The binder covers a patch of strands and loops on a chemotaxis phosphatase CheX-like domain-containing protein from Actinomycetes. This surface offers nonpolar side chains, exposed backbone and an acidic aspartate. All structures and shifts in binding described here come from computation, and none has been checked by experiment.

Target sequence: MSAPLTVVLPDAKAVKDMLTGLVGKSVGVMPGAPVTPTPTSPVSVAVYVDPSMNVNALCVLDLGASAYTGAALALLPPGGAQDAVEEDGELTSMLTEALHEVVNVLSALFNVPGAPHSKLYKLYAPGDDLPGDIAGSLADFNRLDLAIDVPGYGKGGLSLVIPSRA

Starting binder, a 72-residue miniprotein: SEEELKKIYEEIREMMKKFIDYLLEKGMISESQRDSLVRDVDSIDVSDPDALEGFEVVLVNIVDAVIYNASQ

In silico complex, binder last:
């Protein structure tokens, strides 16, 4: 039979190129702290699945990365996105819809030769309850942790995680 | 010069990778942690004026990995 398919993390350049293409301007990308939820720092979690509905990967974004990538893609005013992050501590419905499009396109980062097909299953917005297995996977060490700088909007953290549920 | 600084940062990157491999060899971090930390080091754009901050973040992540492993 054919060799088994393996989920592969993209490198930082691939993430930078994808975000830059989405935003239309060069997005800064550097190593960052692992993005994890805390009571005062909720996160977005995008879940990517294979055709059999097995979880392949997670994209975890802090509030800044969530709001600023979404706003930049949707050409929303920076002030509203900055208010969501700095004052409200949550995404508006408009920012959430924009973020959904961002993470939908980001699925392409995992669709490389030798990997199982990945598609967006669900986006959990900041403050949403995460299923226990998803929440537990946020601590897995098969990860890429980035600090991103969305020009004109602001900075945030973005982590890509491959759960060890093999 | 810019070229000289870039070369210095590439040397620092290689030294950090050797240090991370040393920590694995001594059992202070796991293979999965080593791979993650190497991805961190390789994420640094040495042409970026903020490259030094990138190295500082990786050092914090290394310390956190060692502390996590010691608490197991």
């Amino acid at each position: 039979m054919s060799a088994p398919l393996t989920v592969v993390l993209p490198d930082a350049k691939a993430v930078k190129d994808m975000l830059t293409g989405l935003v239309g301007k060069s997005v800064g990308v550097m190593p960052g702290a692992p993005v994890t939820p805390t009571p005062t720092s909720p996160v977005s979690v995008a879940v990517y699945v294979d055709p059999s509905m097995n979880v392949n990967a997670l994209c975890v974004l802090d509030l800044g990365a969530s709001a600023y990538t979404g706003a930049a893609l949707a050409l929303l005013p920076p002030g509203g996105a900055q208010d969501a992050v700095e004052e409200d501590g949550e995404l508006t419905s408009m920012l959430t819809e924009a973020l959904h499009e961002v993470v939908n396109v980001l699925s392409a980062l995992f669709n490389v030769p030798g990997a199982p097909h990945s598609k967006l299953y669900k986006l959990y917005a900041p403050g949403d309850d995460l299923p226990g297995d998803i929440a537990g996977s946020l601590a897995d060490f098969n990860r890429l942790d980035l600090a991103i700088d969305v020009p004109g909007y602001g900075k945030g953290g973005l982590s890509l995680v491959i759960p060890s549920r093999a | 010069s810019e070229e000289e600084l870039k070369k210095i940062y590439e040397e620092i990157r290689e030294m950090m990778k050797k240090f991370i491999d040393y920590l694995l060899e001594k059992g202070m971090i796991s293979e999965s942690q080593r791979d993650s930390l190497v991805r961190d080091v390789d994420s640094i754009d040495v042409s970026d004026p903020d490259a030094l901050e990138g190295f500082e973040v990786v050092l914090v992540n290394i310390v956190d990995a060692v502390i996590y492993n010691a608490s197991q």

The binder meets the target mainly through its second and third helices. Each step alters the best design so far, called the reference.

## Step 1: S43W/I44Y

Binder Ser43, in helix 2, and Ile44, in the following loop, both rest on target Pro31. Following S43W/I44Y, how does the binder compare with the reference?

It is predicted to bind far worse, with no reliable placement on the target. Two large aromatic rings may crowd Pro31.

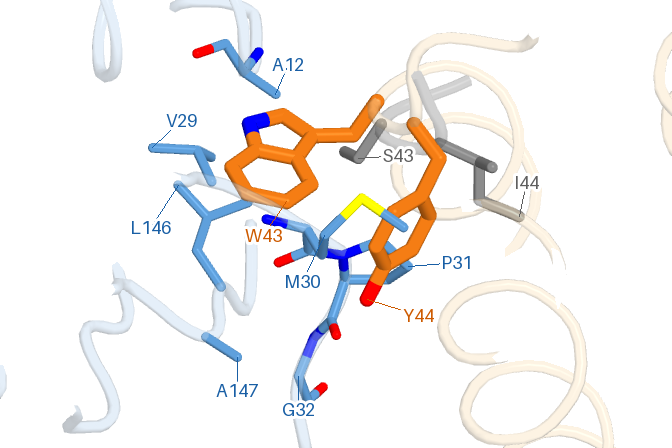
S43W/I44Y is overlaid on the earlier pose near target Met30, Pro31 and Gly32, with old side chains gray, new ones orange and target residues blue. Throughout, dashed lines are the polar contacts of just the one model drawn; only those that persist from model to model count as bonds in the text.

## Step 2: D40S

Binder Asp40, in helix 2, lies close to the target's equally negative Asp145. After D40S, does the binder hold on more or less avidly?

Far more avidly, by prediction. Ser40 only grazes target Pro31 and Asp145, while binder Arg39 gains a hydrogen bond to target Asn142. Relief of charge repulsion is the likely reason. D40S is carried forward.

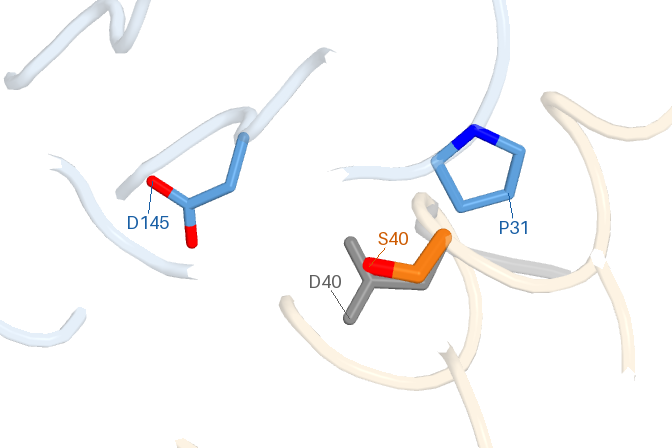
D40S is shown beside target Pro31 and Asp145.

## Step 3: R39V/G54F

Binder Arg39, in helix 2, leans on target Leu9 and hydrogen-bonds to Asn142 and the Arg143 backbone. Binder Gly54, in helix 3, skims target Met30 and Pro31. Is R39V/G54F an upgrade?

No, it's a large predicted downgrade, and no dependable complex emerges. Valine cannot make arginine's side-chain hydrogen bonds, and phenylalanine may not fit where glycine sits.

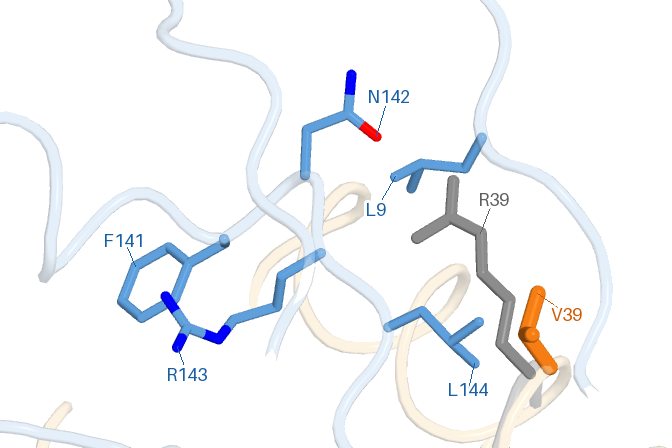
R39V is overlaid on the earlier pose near target Leu9, Asn142 and Arg143.

## Step 4: S36D/A51Q

Binder Ser36, in helix 2, brushes target Phe141, Arg143 and Asp145, while binder Ala51, in helix 3, just reaches target Met30. What's the verdict on S36D/A51Q?

Unfavorable: much weaker predicted binding, with the binder's position uncertain. A new negative charge near target Asp145 may bring back repulsion, though neither change is tested alone.

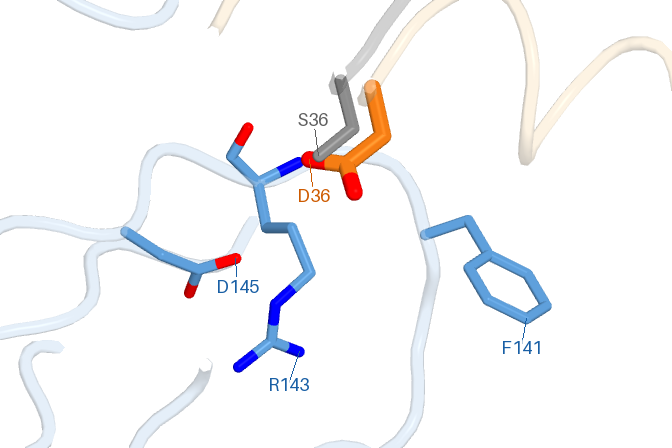
S36D appears with target Phe141, Arg143 and Asp145.

## Step 5: Y68E

Binder Tyr68, in helix 3, lies against target Phe141. Does Y68E weaken binding?

Yes, predicted binding falls sharply. Glu68 still meets Phe141, but a charged carboxylate is probably a poor substitute for an aromatic ring against that nonpolar surface.

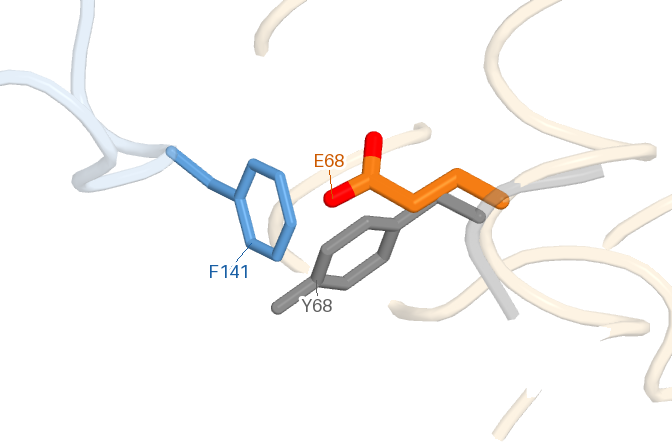
Y68E is shown beside target Phe141.

## Step 6: A51G

Binder Ala51 makes only glancing contact with target Met30. How does A51G compare with the reference?

It is expected to bind comparably. Gly51 has no lasting target contact, which suggests the lost methyl group contributes little. The reference keeps alanine.

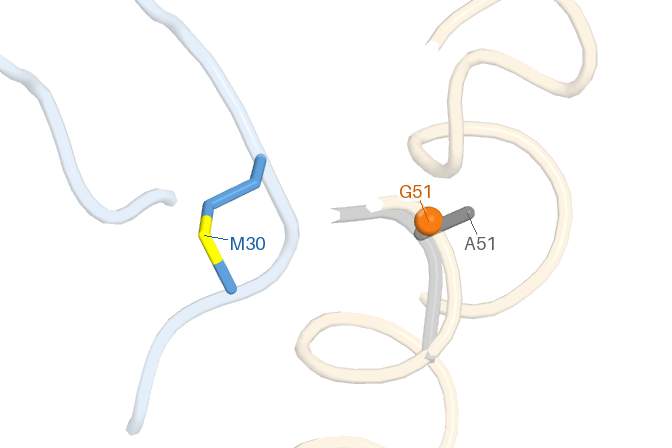
A51G appears with target Met30.

## Step 7: S36N/R39L

Binder Ser36 lightly touches the target around Arg143, where binder Arg39 makes its hydrogen bonds. After S36N/R39L, is binding more or less avid?

Far less avid, the prediction suggests, and no convincing bound arrangement appears. Leucine might suit target Leu9 but cannot replace those bonds, and asparagine may add a cost of its own.

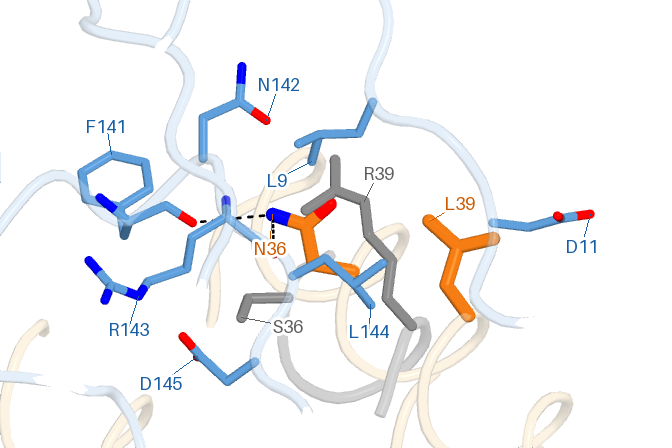
S36N/R39L is shown with target Leu9, Phe141, Asn142, Arg143 and Asp145.

## Step 8: R39A/N61K

Binder Arg39 and Asn61, the latter in helix 3, hydrogen-bond to the target backbone at Arg143 and Gly32, respectively. Is R39A/N61K an upgrade?

No, it's a steep computed downgrade, with no trustworthy docking. The pair probably disrupts polar anchors on both helices at once.

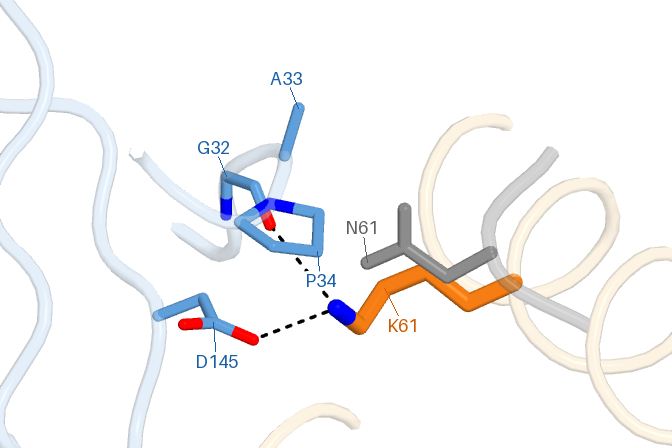
N61K appears near target Gly32, Ala33 and Pro34.

## Step 9: I44L/A51W

Binder Ile44 sits against target Pro31, and binder Ala51 grazes target Met30. What's the verdict on I44L/A51W?

Indifferent: no real change in predicted binding, so the reference stands. Leu44 keeps the Pro31 contact, Trp51 finds no steady partner, and binder Asp50 and Glu53 settle against Met30. Leucine plausibly does the same job as the similarly sized isoleucine.

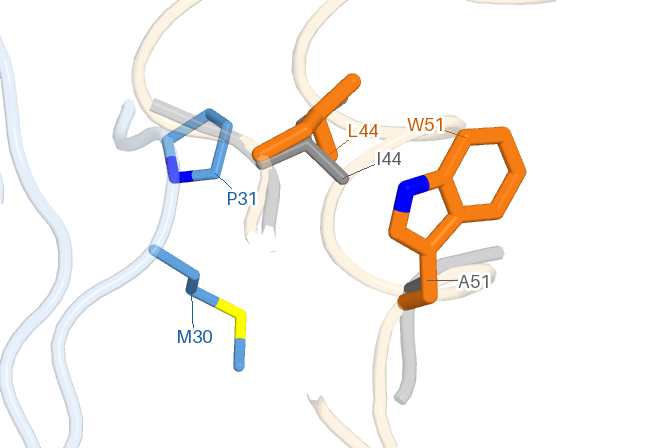
I44L/A51W is shown with target Met30 and Pro31.

## Step 10: Q33M/R39Q

Binder Gln33, in helix 2, rests on target Phe141, while binder Arg39 engages target Leu9, Asn142 and Arg143. Does Q33M/R39Q weaken binding?

Yes, modelled binding is far weaker, and the binder cannot be placed with confidence. Glutamine can hydrogen-bond but may lack the reach or charge needed at 39. Methionine's share is unknown.

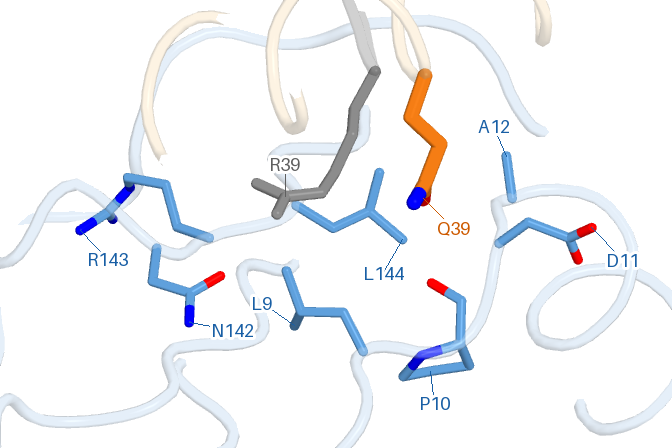
R39Q appears with target Leu9, Asn142 and Arg143.

## Step 11: R39K/Y68V

Binder Arg39 bonds to target Asn142 and Arg143, and binder Tyr68 meets target Phe141. Following R39K/Y68V, how does the binder compare?

It is predicted to bind far worse, with no credible complex. Lysine keeps the charge but lacks arginine's branched array of hydrogen-bond donors, and valine offers less surface than tyrosine. Either loss could matter.

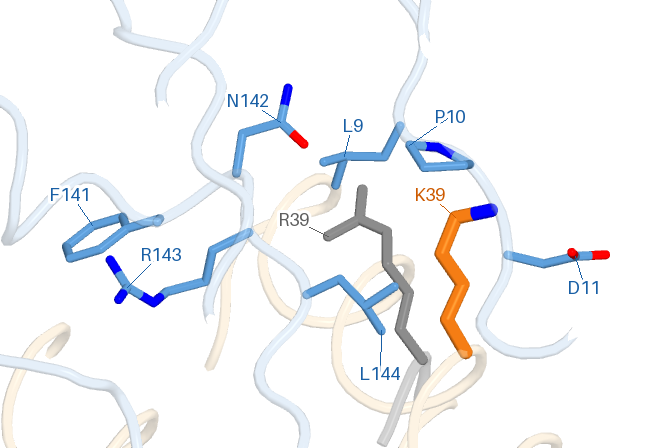
R39K is shown near target Leu9, Phe141, Asn142 and Arg143.

## Step 12: R13A/S43A

Binder Arg13, in helix 1, has no steady target contact, while binder Ser43 lies on target Pro31. After R13A/S43A, is binding more or less avid?

More avid, according to the prediction. Ala13 remains out of contact, Ala43 stays on Pro31, and binder Glu53 now meets target Met30. Alanine favors helices and may suit the nonpolar proline ring better than serine, though the two changes cannot be separated. Both are carried forward.

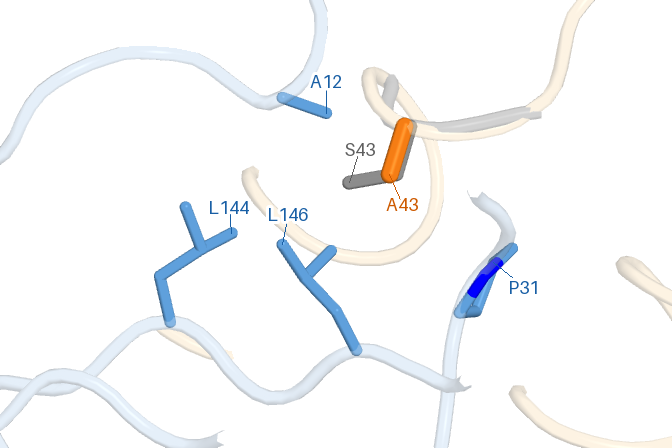
S43A appears with target Ala12, Pro31, Leu144 and Leu146.

## Step 13: I44F

Binder Ile44 nestles against target Pro31. Is I44F an upgrade?

No, it's a large predicted downgrade. Phe44 scarcely reaches Pro31 and binder Glu53 leaves target Met30, although binder Arg39 gains contact with target Leu144. A bulky, flat ring seems to fit here less well than a branched aliphatic chain.

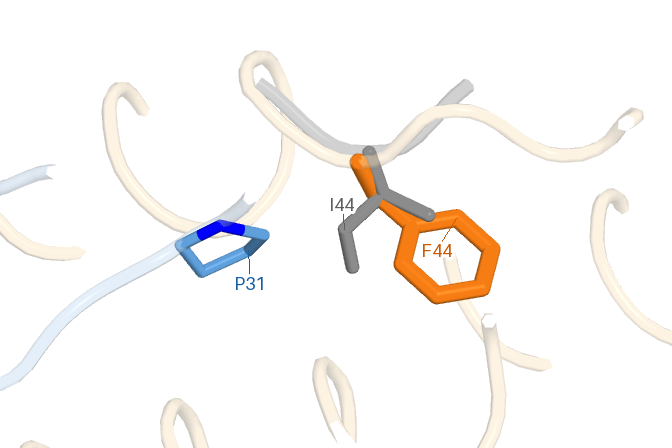
I44F is shown beside target Pro31.

## Step 14: R39W/I44V

Binder Arg39 engages target Leu9, Asn142 and Arg143, and binder Ile44 touches target Pro31. What's the verdict on R39W/I44V?

Unfavorable: much weaker computed binding. Trp39 hydrogen-bonds to the backbone of target Pro10 and lies against Pro10, Asp11 and Leu144. Val44 retains Pro31, but binder Glu53 loses target Met30. The new contacts apparently fail to replace arginine's, and the smaller valine may also contribute.

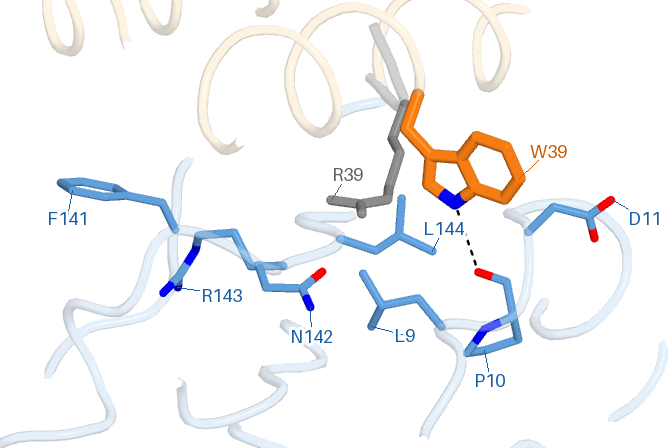
R39W appears with target Pro10, Asp11, Asn142 and Leu144.

## Step 15: Q33F/R39Y

Binder Gln33 contacts target Phe141, and binder Arg39 bonds to the target's adjacent Asn142 and Arg143. Does Q33F/R39Y weaken binding?

Yes, predicted binding drops greatly, leaving the bound geometry unresolved. Tyrosine probably cannot reproduce arginine's bonds, while the effect of Phe33 is not isolated.

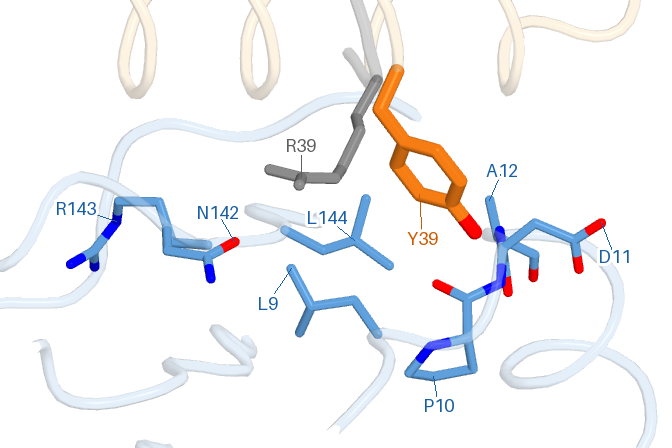
R39Y is overlaid on the earlier pose near target Leu9, Asn142 and Arg143.

## Step 16: D35N/A51V

In the current reference, neither binder Asp35, in helix 2, nor Ala51 touches the target consistently. Following D35N/A51V, how does the binder compare?

It is predicted to bind better. Asn35 stays out of contact, Val51 brushes target Met30, and binder Asp48 replaces Glu53 against that methionine. Added nonpolar surface or reduced negative charge could help, but the contacts do not settle the cause. Both changes are kept.

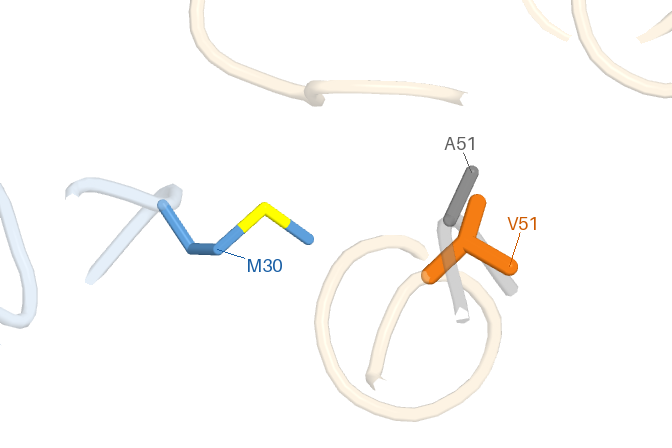
A51V is shown beside target Met30.

## Step 17: R39E

Binder Arg39 still rests on target Leu9 and bonds to Asn142 and the Arg143 backbone. After R39E, is binding more or less avid?

Far less avid, by computation. Glu39 merely skims target Asp11 and Leu144. The likely cost is the loss of arginine's contacts, perhaps compounded by repulsion from Asp11.

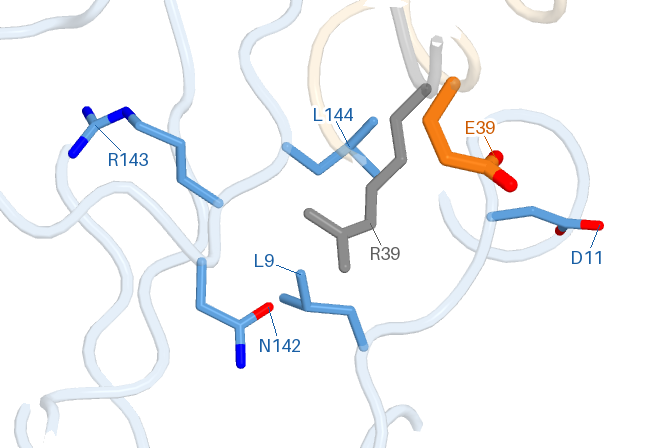
R39E appears with target Leu9, Asp11, Asn142 and Leu144.

## What does this target want from a binder?

The best design comes from step 16. It carries R13A/D35N/D40S/S43A/A51V and is predicted to bind far better than the start, with a confidently modelled interface.

Final sequence: SEEELKKIYEEIAEMMKKFIDYLLEKGMISESQRNSLVRSVDAIDVSDPDVLEGFEVVLVNIVDAVIYNASQ

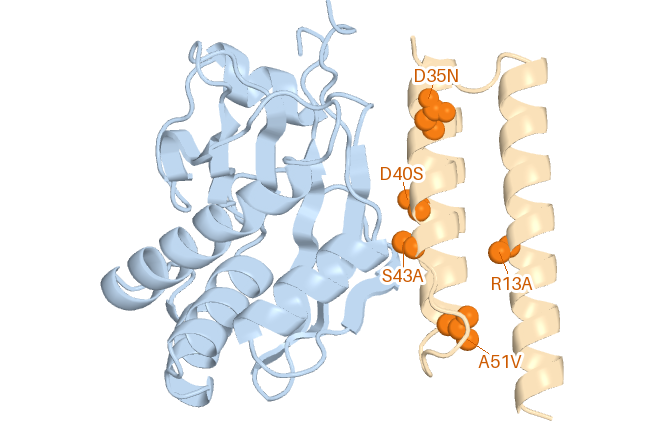
The whole final complex shows the target in pale blue and the binder in pale orange, with side chains that differ from the start as orange spheres.

The predictions favor arginine at binder position 39, reaching target Leu9, Asn142 and the Arg143 backbone. Every variant replacing it fares far worse, though only R39E tests it alone. Binder Ser36 and Asn61 add hydrogen bonds to the target backbone at Arg143 and Gly32. Near target Asp145, a small neutral residue is favored at binder position 40, and acid is best avoided there and possibly at 36.

Around target Pro31, the predictions favor compact nonpolar side chains: binder Ala43, Ile44 or perhaps leucine, Val57 and Val58. Aromatic rings at 44 fare poorly. Target Phe141 is covered by binder Ser32, Gln33 and Tyr68, and at 68 the ring is strongly preferred to glutamate. The edge near target Met30, where binder Asp48 rests, appears more forgiving, with binder position 51 accepting residues from glycine to tryptophan.